Target, a DUF2283 domain-containing protein from the Microgenomates group: MARVKYRYDQEDDVLMVFLGKGKIDDAQQSGNIISHLSAKGELLLLEILNASKFLKETSEVFPKEVKQQALAS

Starting binder, a nanobody of 118 residues: EVQLVESGGGLVQPGGSLRLSCAASDYTKIILKMGWYRQAPGKGREFVAAISLSGSTRYADSVKGRFTISRDNSKNTVYLQMNSLRAEDTAVYYCAAEDDGTYGFAYWGQGTQVTVSS

Modelled complex:
């Protein structure tokens, strides 16, 4: 499985999941998740707000180091 | 490589307003945080404001209530609305950006001069 790239922003408690490359043109938010799309509608980035709370409520889908960074906050 | 181009600087009277703009020009990167720093003659570069991709903002205490940062993510452009300007706001204002390959502000514009003088 190709490794999905993640970044946790500790200041804002946001987990970023990088799914593509390019210029973000549009964003759609559903609850605590913001989906960032290219002009062609391609999903480039997910921002998961309040990530520490989200990770406590979610299964073991994410790598342990990402969960440890978010939950240690 | 991300390139940042500032505009909107100029000469303004105390109490006046200016709006700065800065556009990032790289289609191969996801631009994350953008922000503004300033540098007065003989001083170090000072944080002014920053905005995240999701819209979370931060301000230096010296500008809170007077300056507003905003962004247009579809244009990779950040704005700084500066109201109630004071002589001590005189500086070169620099745009800064972070992309998905860097941690912290790695890209800087050339700067735009803001002068507050009667």
């Amino acid at each position: 499985m190709a490794r999905v790239k993640y970044r946790y922003d500790q200041e804002d408690d946001v987990l970023m999941v990088f799914l593509g490359k390019g210029k973000i043109d549009d964003a759609q938010q559903s609850g605590n998740i913001i989906s960032h799309l290219s002009a062609k509608g391609e999903l480039l980035l997910l921002e998961i707000l309040n990530a520490s709370k989200f990770l406590k409520e979610t299964s073991e889908v994410f790598p342990k180091e990402v969960k440890q960074q978010a939950l240690a906050s | 490589e991300v390139q940042l181009v500032e505009s909107g600087g100029g000469l303004v009277q105390p109490g006046g307003s200016l709006r700065l703009s800065c556009a990032a020009s790289d289609y191969t990167k996801i631009i994350l945080k953008m922000g503004w720093y300033r540098q007065a003659p003989g001083k170090g570069r000072e944080f002014v404001a920053a905005i995240s991709l999701s819209g979370s903002t931060r301000y230096a205490d010296s500008v809170k209530g007077r300056f507003t940062i905003s962004r247009d993510n579809s244009k990779n452009t950040v704005y700084l609305q500066m109201n109630s300007l004071r002589a001590e706001d005189t500086a070169v204002y620099y745009c800064a950006a972070e992309d998905d390959g860097t941690y912290g502000f790695a890209y800087w514009g050339q700067g735009t001069q803001v002068t507050v003088s009667s």

The site spans target strands carrying nonpolar residues such as Met16, Phe18, Ile24, Leu44 and Leu45, along with the charged Arg7, Asp9 and Glu47. Loops add Lys5, Glu11, Asp12 and Lys23. At the start, the nanobody's CDR1 loop lies against much of the nonpolar surface, CDR2 reaches from target Ile24 to Asp12, and CDR3 gathers around target Arg7.

Residues are numbered sequentially along each chain, not by an antibody scheme. Nothing here is measured in a lab: the structures and the outcomes are all computed predictions. Each mutant is made from the best design so far and compared with it.

## Tyrosine at 53

What does L53Y do in CDR2? Predicted affinity is much lower, and the starting design stays. Binder Leu53 rests against target Ile24, His36 and Glu47. The mutant cannot be placed on the target with confidence, so its contacts are unknown, but the larger ring may not fit this space.

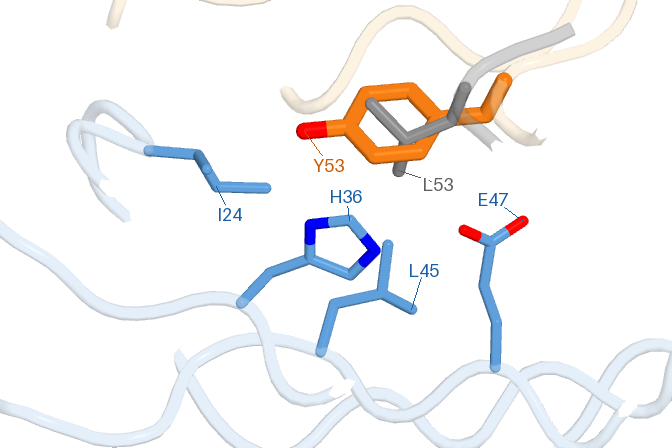
L53Y beside target Ile24, His36, Leu45 and Glu47, with the old side chain gray, the new one orange and target residues blue. Dashes in these pictures mark polar contacts in a single prediction; the text follows the consensus of the predictions, so the two can differ.

## Leucine at 27

How does Y27L fare in CDR1? It is predicted to be neutral and is not kept. Leucine lies against target Lys23 as the tyrosine does, and a hydrogen bond forms between their backbones. The aromatic ring appears dispensable.

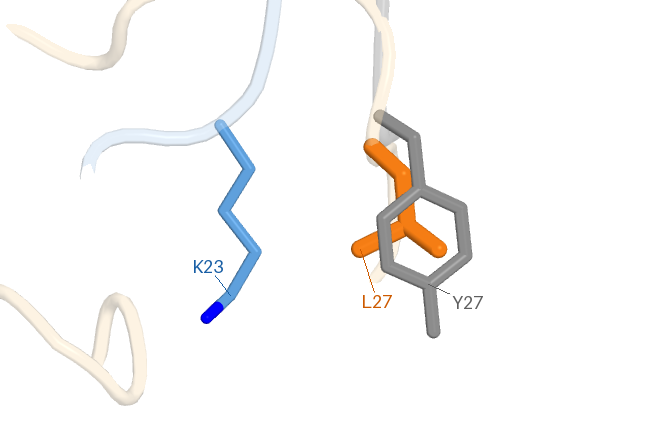
Y27L with target Lys23.

## Histidine at 103

What follows from Y103H in CDR3? Predicted binding is essentially unchanged, so tyrosine stays. Binder Tyr103 leans on target Arg7, whereas the smaller histidine only grazes it. This packing seems to contribute little.

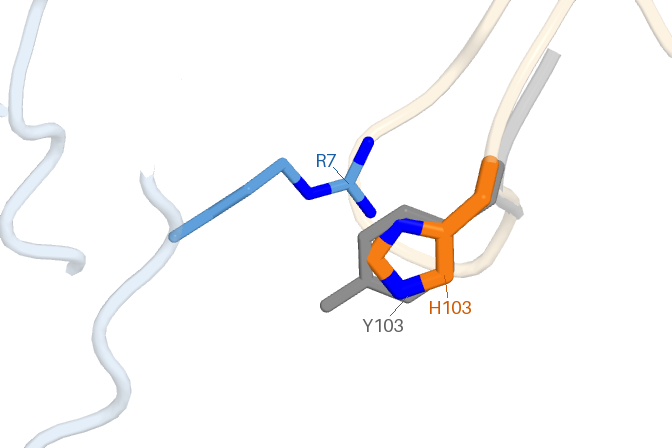
Y103H next to target Arg7.

## Leucine at 101

What happens when G101L adds a side chain to CDR3? The change is predicted to be tolerated, with no gain, and is set aside. Glycine hardly reaches target Arg7, and leucine only brushes Arg7 and Lys5. The added nonpolar bulk apparently finds little to bury itself against.

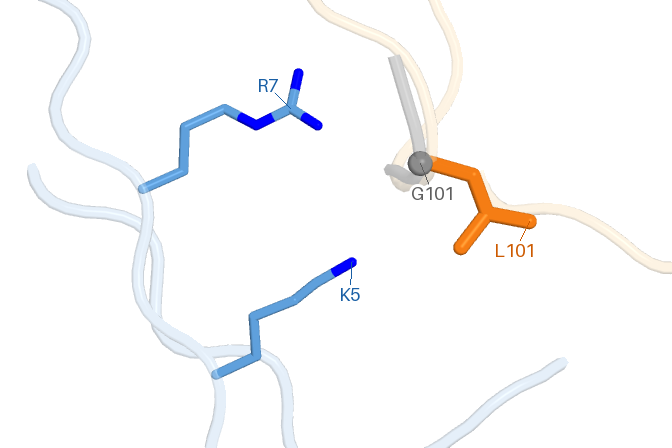
G101L near target Lys5 and Arg7.

## Asparagine at 54

How does S54N affect the design? Predicted affinity is higher, and this mutant becomes the best design so far. In CDR2, Ser54 only skims target Ile34, Glu47 and Leu49. Asparagine hydrogen-bonds to Glu47 and packs against Leu49, so the longer reach of its amide plausibly explains the gain. Elsewhere, binder Ser52 gains a hydrogen bond to target Asp12, while binder Ile30 loses its packing on target Leu44.

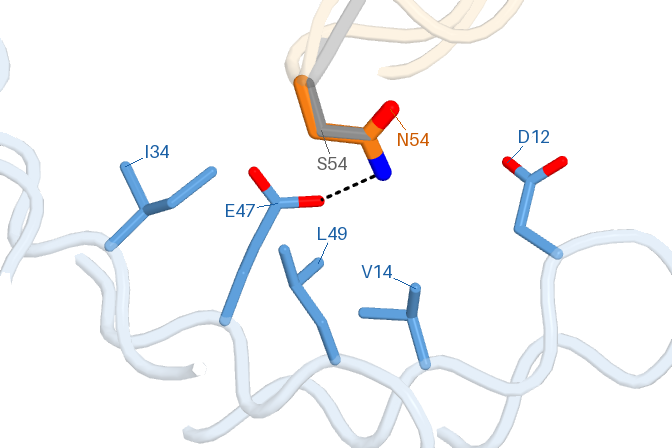
S54N among target Asp12, Val14, Ile34, Glu47 and Leu49.

## Tyrosine at 100

What is the effect of D100Y in CDR3? It is predicted to be deleterious, and aspartate stays. Both residues pack against target Phe18 and hydrogen-bond through the backbone to target Arg7. Tyrosine adds packing on target Lys5 but gives up the aspartate's salt bridge to target Lys21. Among these basic residues, a negative charge is probably worth more than a ring.

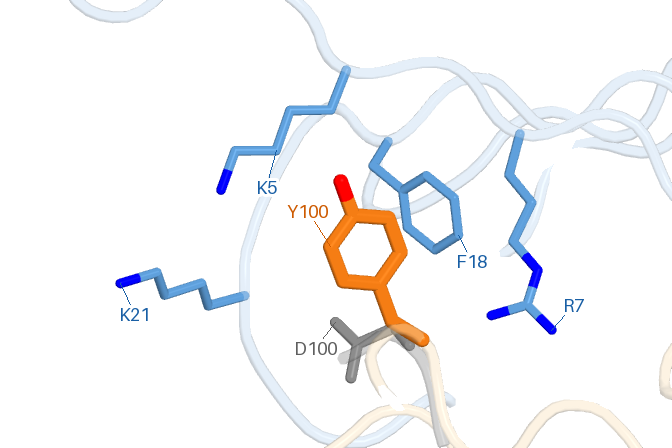
D100Y with target Lys5, Arg7, Phe18 and Lys21.

## Asparagine at 27

What does Y27N bring? Predicted binding is about the same, and the change is not adopted. The tyrosine's packing on target Lys23 gives way to glancing contact with Lys23 and Gly22. As with leucine, losing the ring costs nothing evident, even though the replacement is now small and polar.

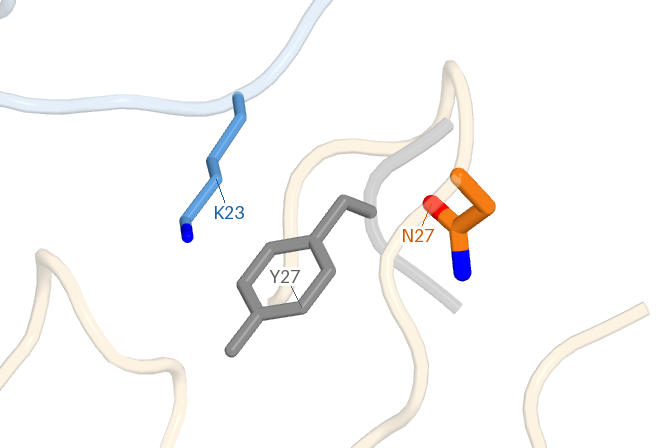
Y27N beside target Lys23.

## Aspartate at 52

How does the design respond to S52D in CDR2? The result is a large predicted loss, so serine remains. Binder Ser52 hydrogen-bonds to target Asp12. No reliable bound structure emerges for the mutant, but a likely cause is that a hydrogen-bond donor becomes a carboxylate facing another negative charge.

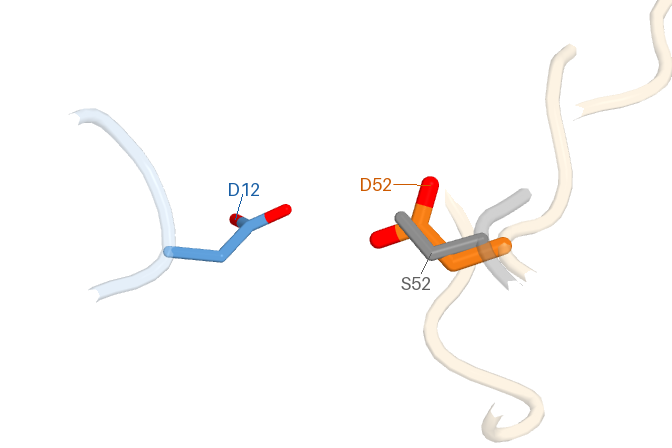
S52D next to target Asp12.

## Tyrosine at 99

What comes of D99Y in CDR3? Predicted binding is reduced, and the mutant is dropped. Either residue makes only faint contact with target Arg7, so the local contacts do not explain the loss. Hydrogen bonds do disappear elsewhere, from binder Asn54 to target Glu47 and from the backbone of binder Asp100 to target Arg7. The ring may alter the loop's shape or the way the nanobody sits.

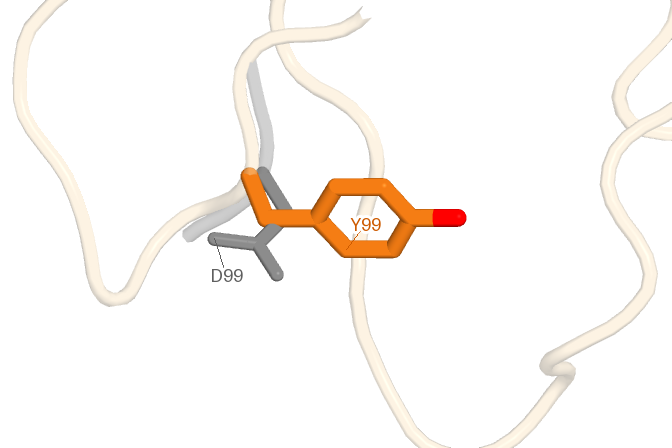
D99Y, with no target residue close enough to be drawn.

## Asparagine at 53

What does L53N do? It is predicted to be damaging, and leucine is retained. The leucine's packing on target Ile24 and His36 fades to light contact with these residues, Leu45 and Glu47. Binder Ile30 regains target Leu44, but hydrogen bonds are lost between binder Asn54 and target Glu47, and between the backbone of framework Ser74 and target Lys23. Taken with the tyrosine result, this suggests a space suited to a medium-sized nonpolar side chain.

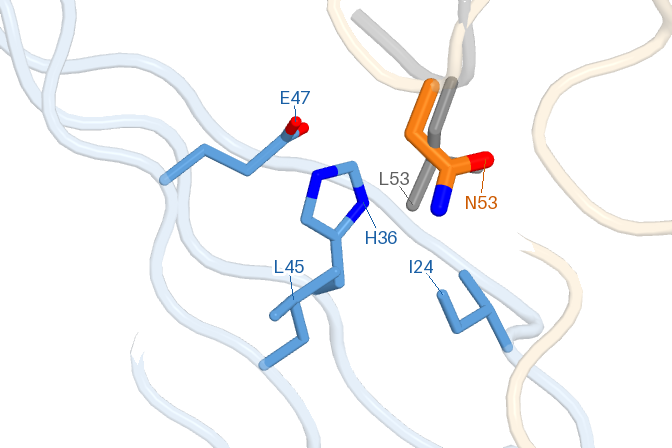
L53N among target Ile24, His36, Leu45 and Glu47.

## Tyrosine at 56

How does S56Y fare in CDR2? It gives a predicted gain and joins S54N in the best design so far. Binder Ser56 by now scarcely meets target Asp12, while tyrosine packs against it. The broad ring probably helps by covering surface that serine leaves open, without bringing a negative charge to this acidic loop.

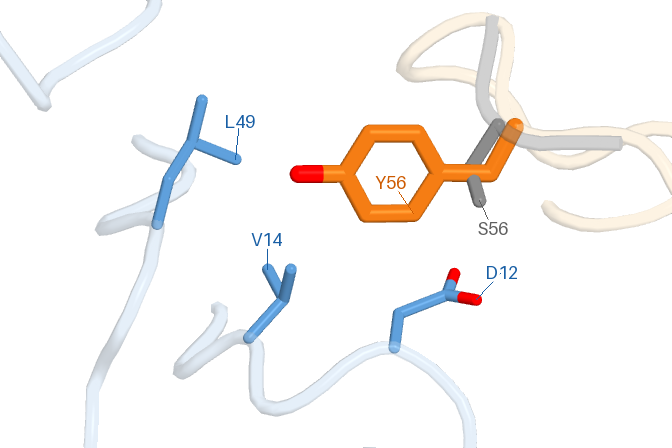
S56Y with target Asp12, Val14 and Leu49.

## Tryptophan at 27

What happens with Y27W? Predicted affinity stays level, and the change is not carried forward. Tyr27 only brushes target Gly22 and Lys23 in the current design, whereas tryptophan packs on Lys23 and forms a backbone-to-backbone hydrogen bond with it. Meanwhile, binder Arg58 loses a hydrogen bond to the backbone of target Glu11, and binder Asp100 loses its backbone bond to target Arg7. Position 27 seems largely indifferent to side-chain size.

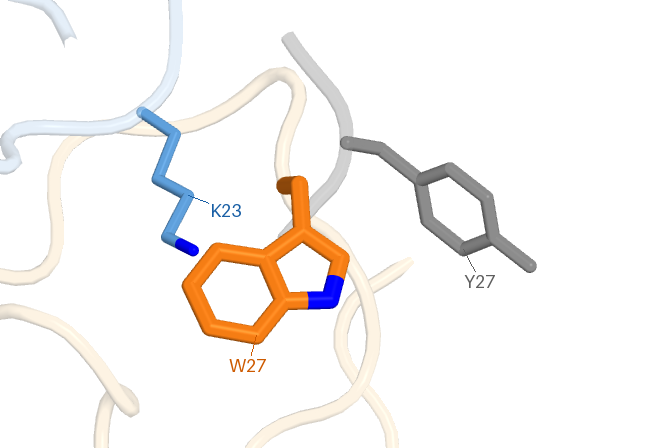
Y27W alongside target Lys23.

## Glutamate at 26

What follows from D26E in CDR1? It is predicted to be neutral, so aspartate stays. Binder Asp26 packs against target Lys23 and forms a salt bridge with it, but the longer glutamate makes no lasting contact. Binder Arg58 also loses its hydrogen bond to the backbone of target Glu11. The salt bridge to Lys23 seems to be worth little, as is common for charge pairs exposed to water.

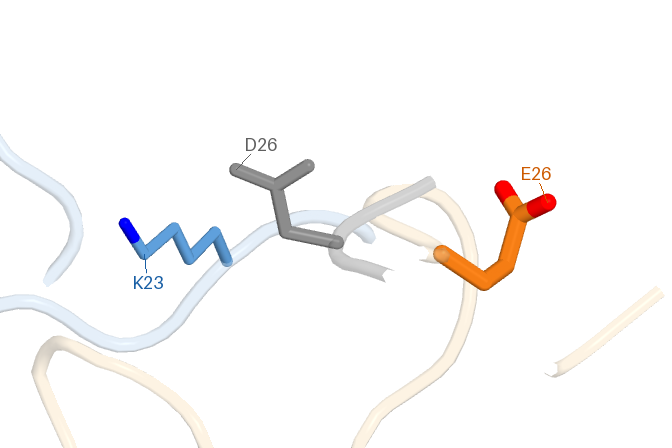
D26E near target Lys23.

## Asparagine at 28

How does T28N affect the design? Predicted binding is effectively unchanged, and threonine is kept. This CDR1 residue grazes target Lys21 and Gly22, and asparagine grazes only Gly22. Binder Leu53 picks up packing on target Glu47, with no evident benefit. Position 28 probably lies too far toward the rim for this polar swap to matter.

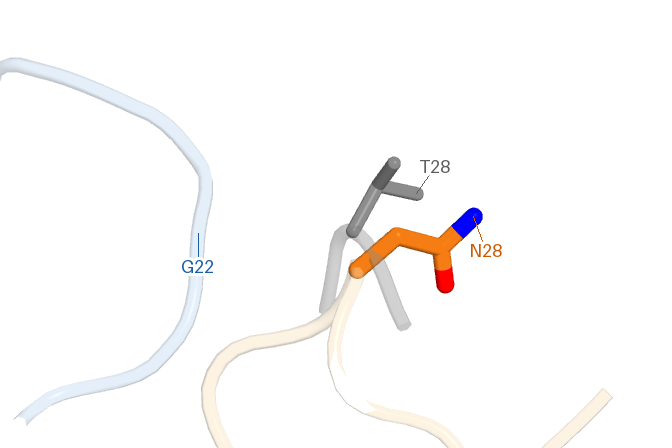
T28N beside target Gly22.

## Phenylalanine at 30

What is the effect of I30F in CDR1? Predicted binding is improved, and the mutant, carrying I30F/S54N/S56Y, is now the best design so far. Isoleucine packs on target Ile24 and Leu45, while phenylalanine packs on Phe18, Ile24 and Leu44. The larger ring likely fills this hydrophobic patch more fully. Binder Leu32 loses its packing on target Phe18, but binder Leu53 gains packing on target Glu47, and binder Asn54 adds a backbone hydrogen bond to that same glutamate.

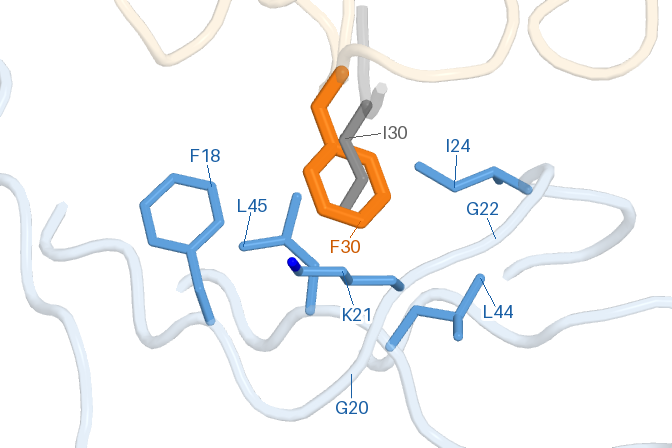
I30F with target Phe18, Ile24, Leu44, Leu45 and the stretch from Gly20 to Gly22.

## Glutamine at 98

What does E98Q do in CDR3? It is predicted to be tolerated, though without benefit, and is left out. Binder Glu98 forms a salt bridge with target Arg7, which the uncharged glutamine hardly touches. Binder Asp99 also loses its backbone hydrogen bond to that arginine. The contacts do not explain why these losses cost so little, though the rest of CDR3 may hold Arg7 well enough.

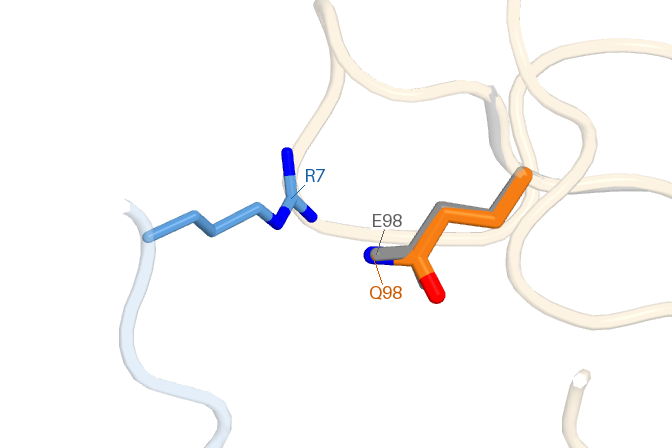
E98Q next to target Arg7.

## Glutamate at 53

How does L53E fare? Predicted affinity is far lower, and leucine again stays. Binder Leu53 sits against target Ile24, His36 and Glu47, while the mutant's position on the target is too uncertain to read contacts from. Glutamate would presumably put a charge against nonpolar Ile24 and close to acidic Glu47. All the replacements at 53 are consistent with a need for leucine's size and nonpolar character.

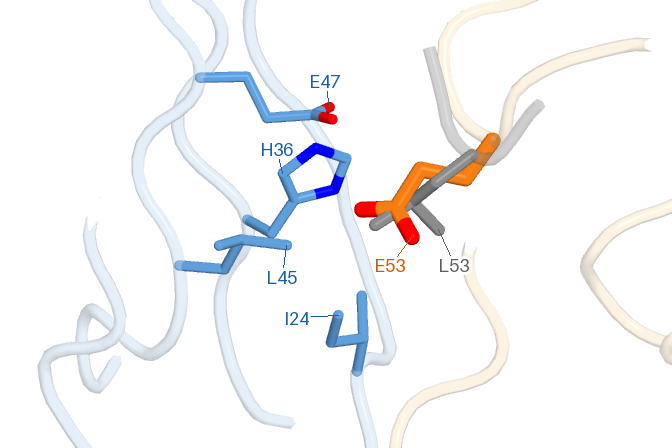
L53E among target Ile24, His36, Leu45 and Glu47.

## Tyrosine at 32

What comes of L32Y in CDR1? It is predicted to be strongly deleterious and is discarded. Binder Leu32 packs on target Arg7 and Met16. Tyrosine keeps Met16, trades Arg7 for Asp9 and hydrogen-bonds to target Asp12. However, binder Asn54 loses its hydrogen bond to Asp12 and its backbone bond to target Glu47, and binder Glu98 ends up near the like charge of target Asp9. The ring seems to win its new contacts by disrupting those of its neighbors.

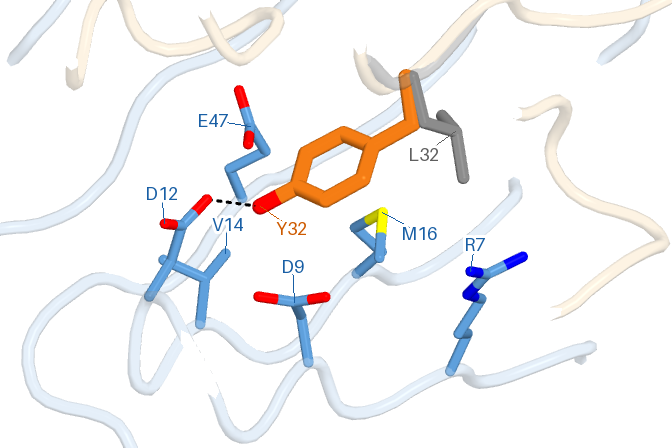
L32Y with target Arg7, Asp9, Asp12, Val14, Met16 and Glu47.

## The final design and its target

The best design overall carries I30F/S54N/S56Y. Its predicted affinity is much higher than that of the start, and its modelled interface is moderately confident.

Final sequence: EVQLVESGGGLVQPGGSLRLSCAASDYTKFILKMGWYRQAPGKGREFVAAISLNGYTRYADSVKGRFTISRDNSKNTVYLQMNSLRAEDTAVYYCAAEDDGTYGFAYWGQGTQVTVSS

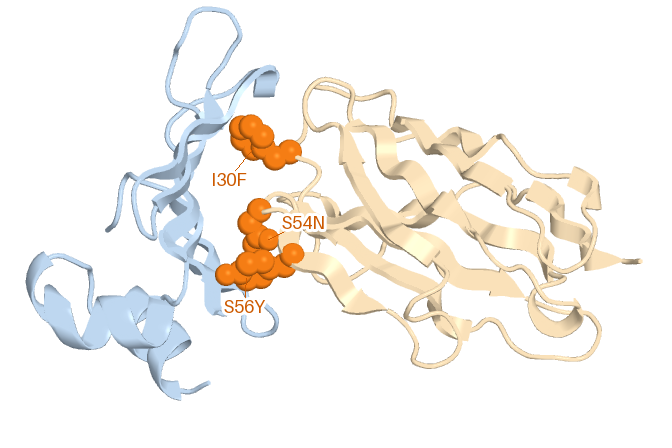
The final complex, with the target pale blue, the binder pale orange and the side chains that differ from the start as orange spheres.

The predictions favor a nonpolar core with well-fitted side chains. Binder position 30 benefits from phenylalanine against target Phe18, Ile24 and Leu44. Leucine is preferred at 32, over target Met16, and at 53, against target Ile24 and His36.

At the target's acidic Asp12 and Glu47, they favor uncharged partners: serine at binder position 52 and asparagine at 54 for hydrogen bonds, and tyrosine at 56 for packing. Binder Lys33 and Arg58 form salt bridges with the acidic stretch from target Asp9 to Asp12, though neither is tested by a change. On the basic side, aspartates are preferred to tyrosines at binder positions 99 and 100. In the final model both hydrogen-bond through the backbone to target Arg7, and Asp100 pairs with target Lys5.

Binder positions 26, 27, 28, 98, 101 and 103 accept the changes tried with no predicted gain or loss. The predictions argue most strongly against tyrosine at 32 or 53 and a negative charge at 52 or 53, and more moderately against a polar amide at 53.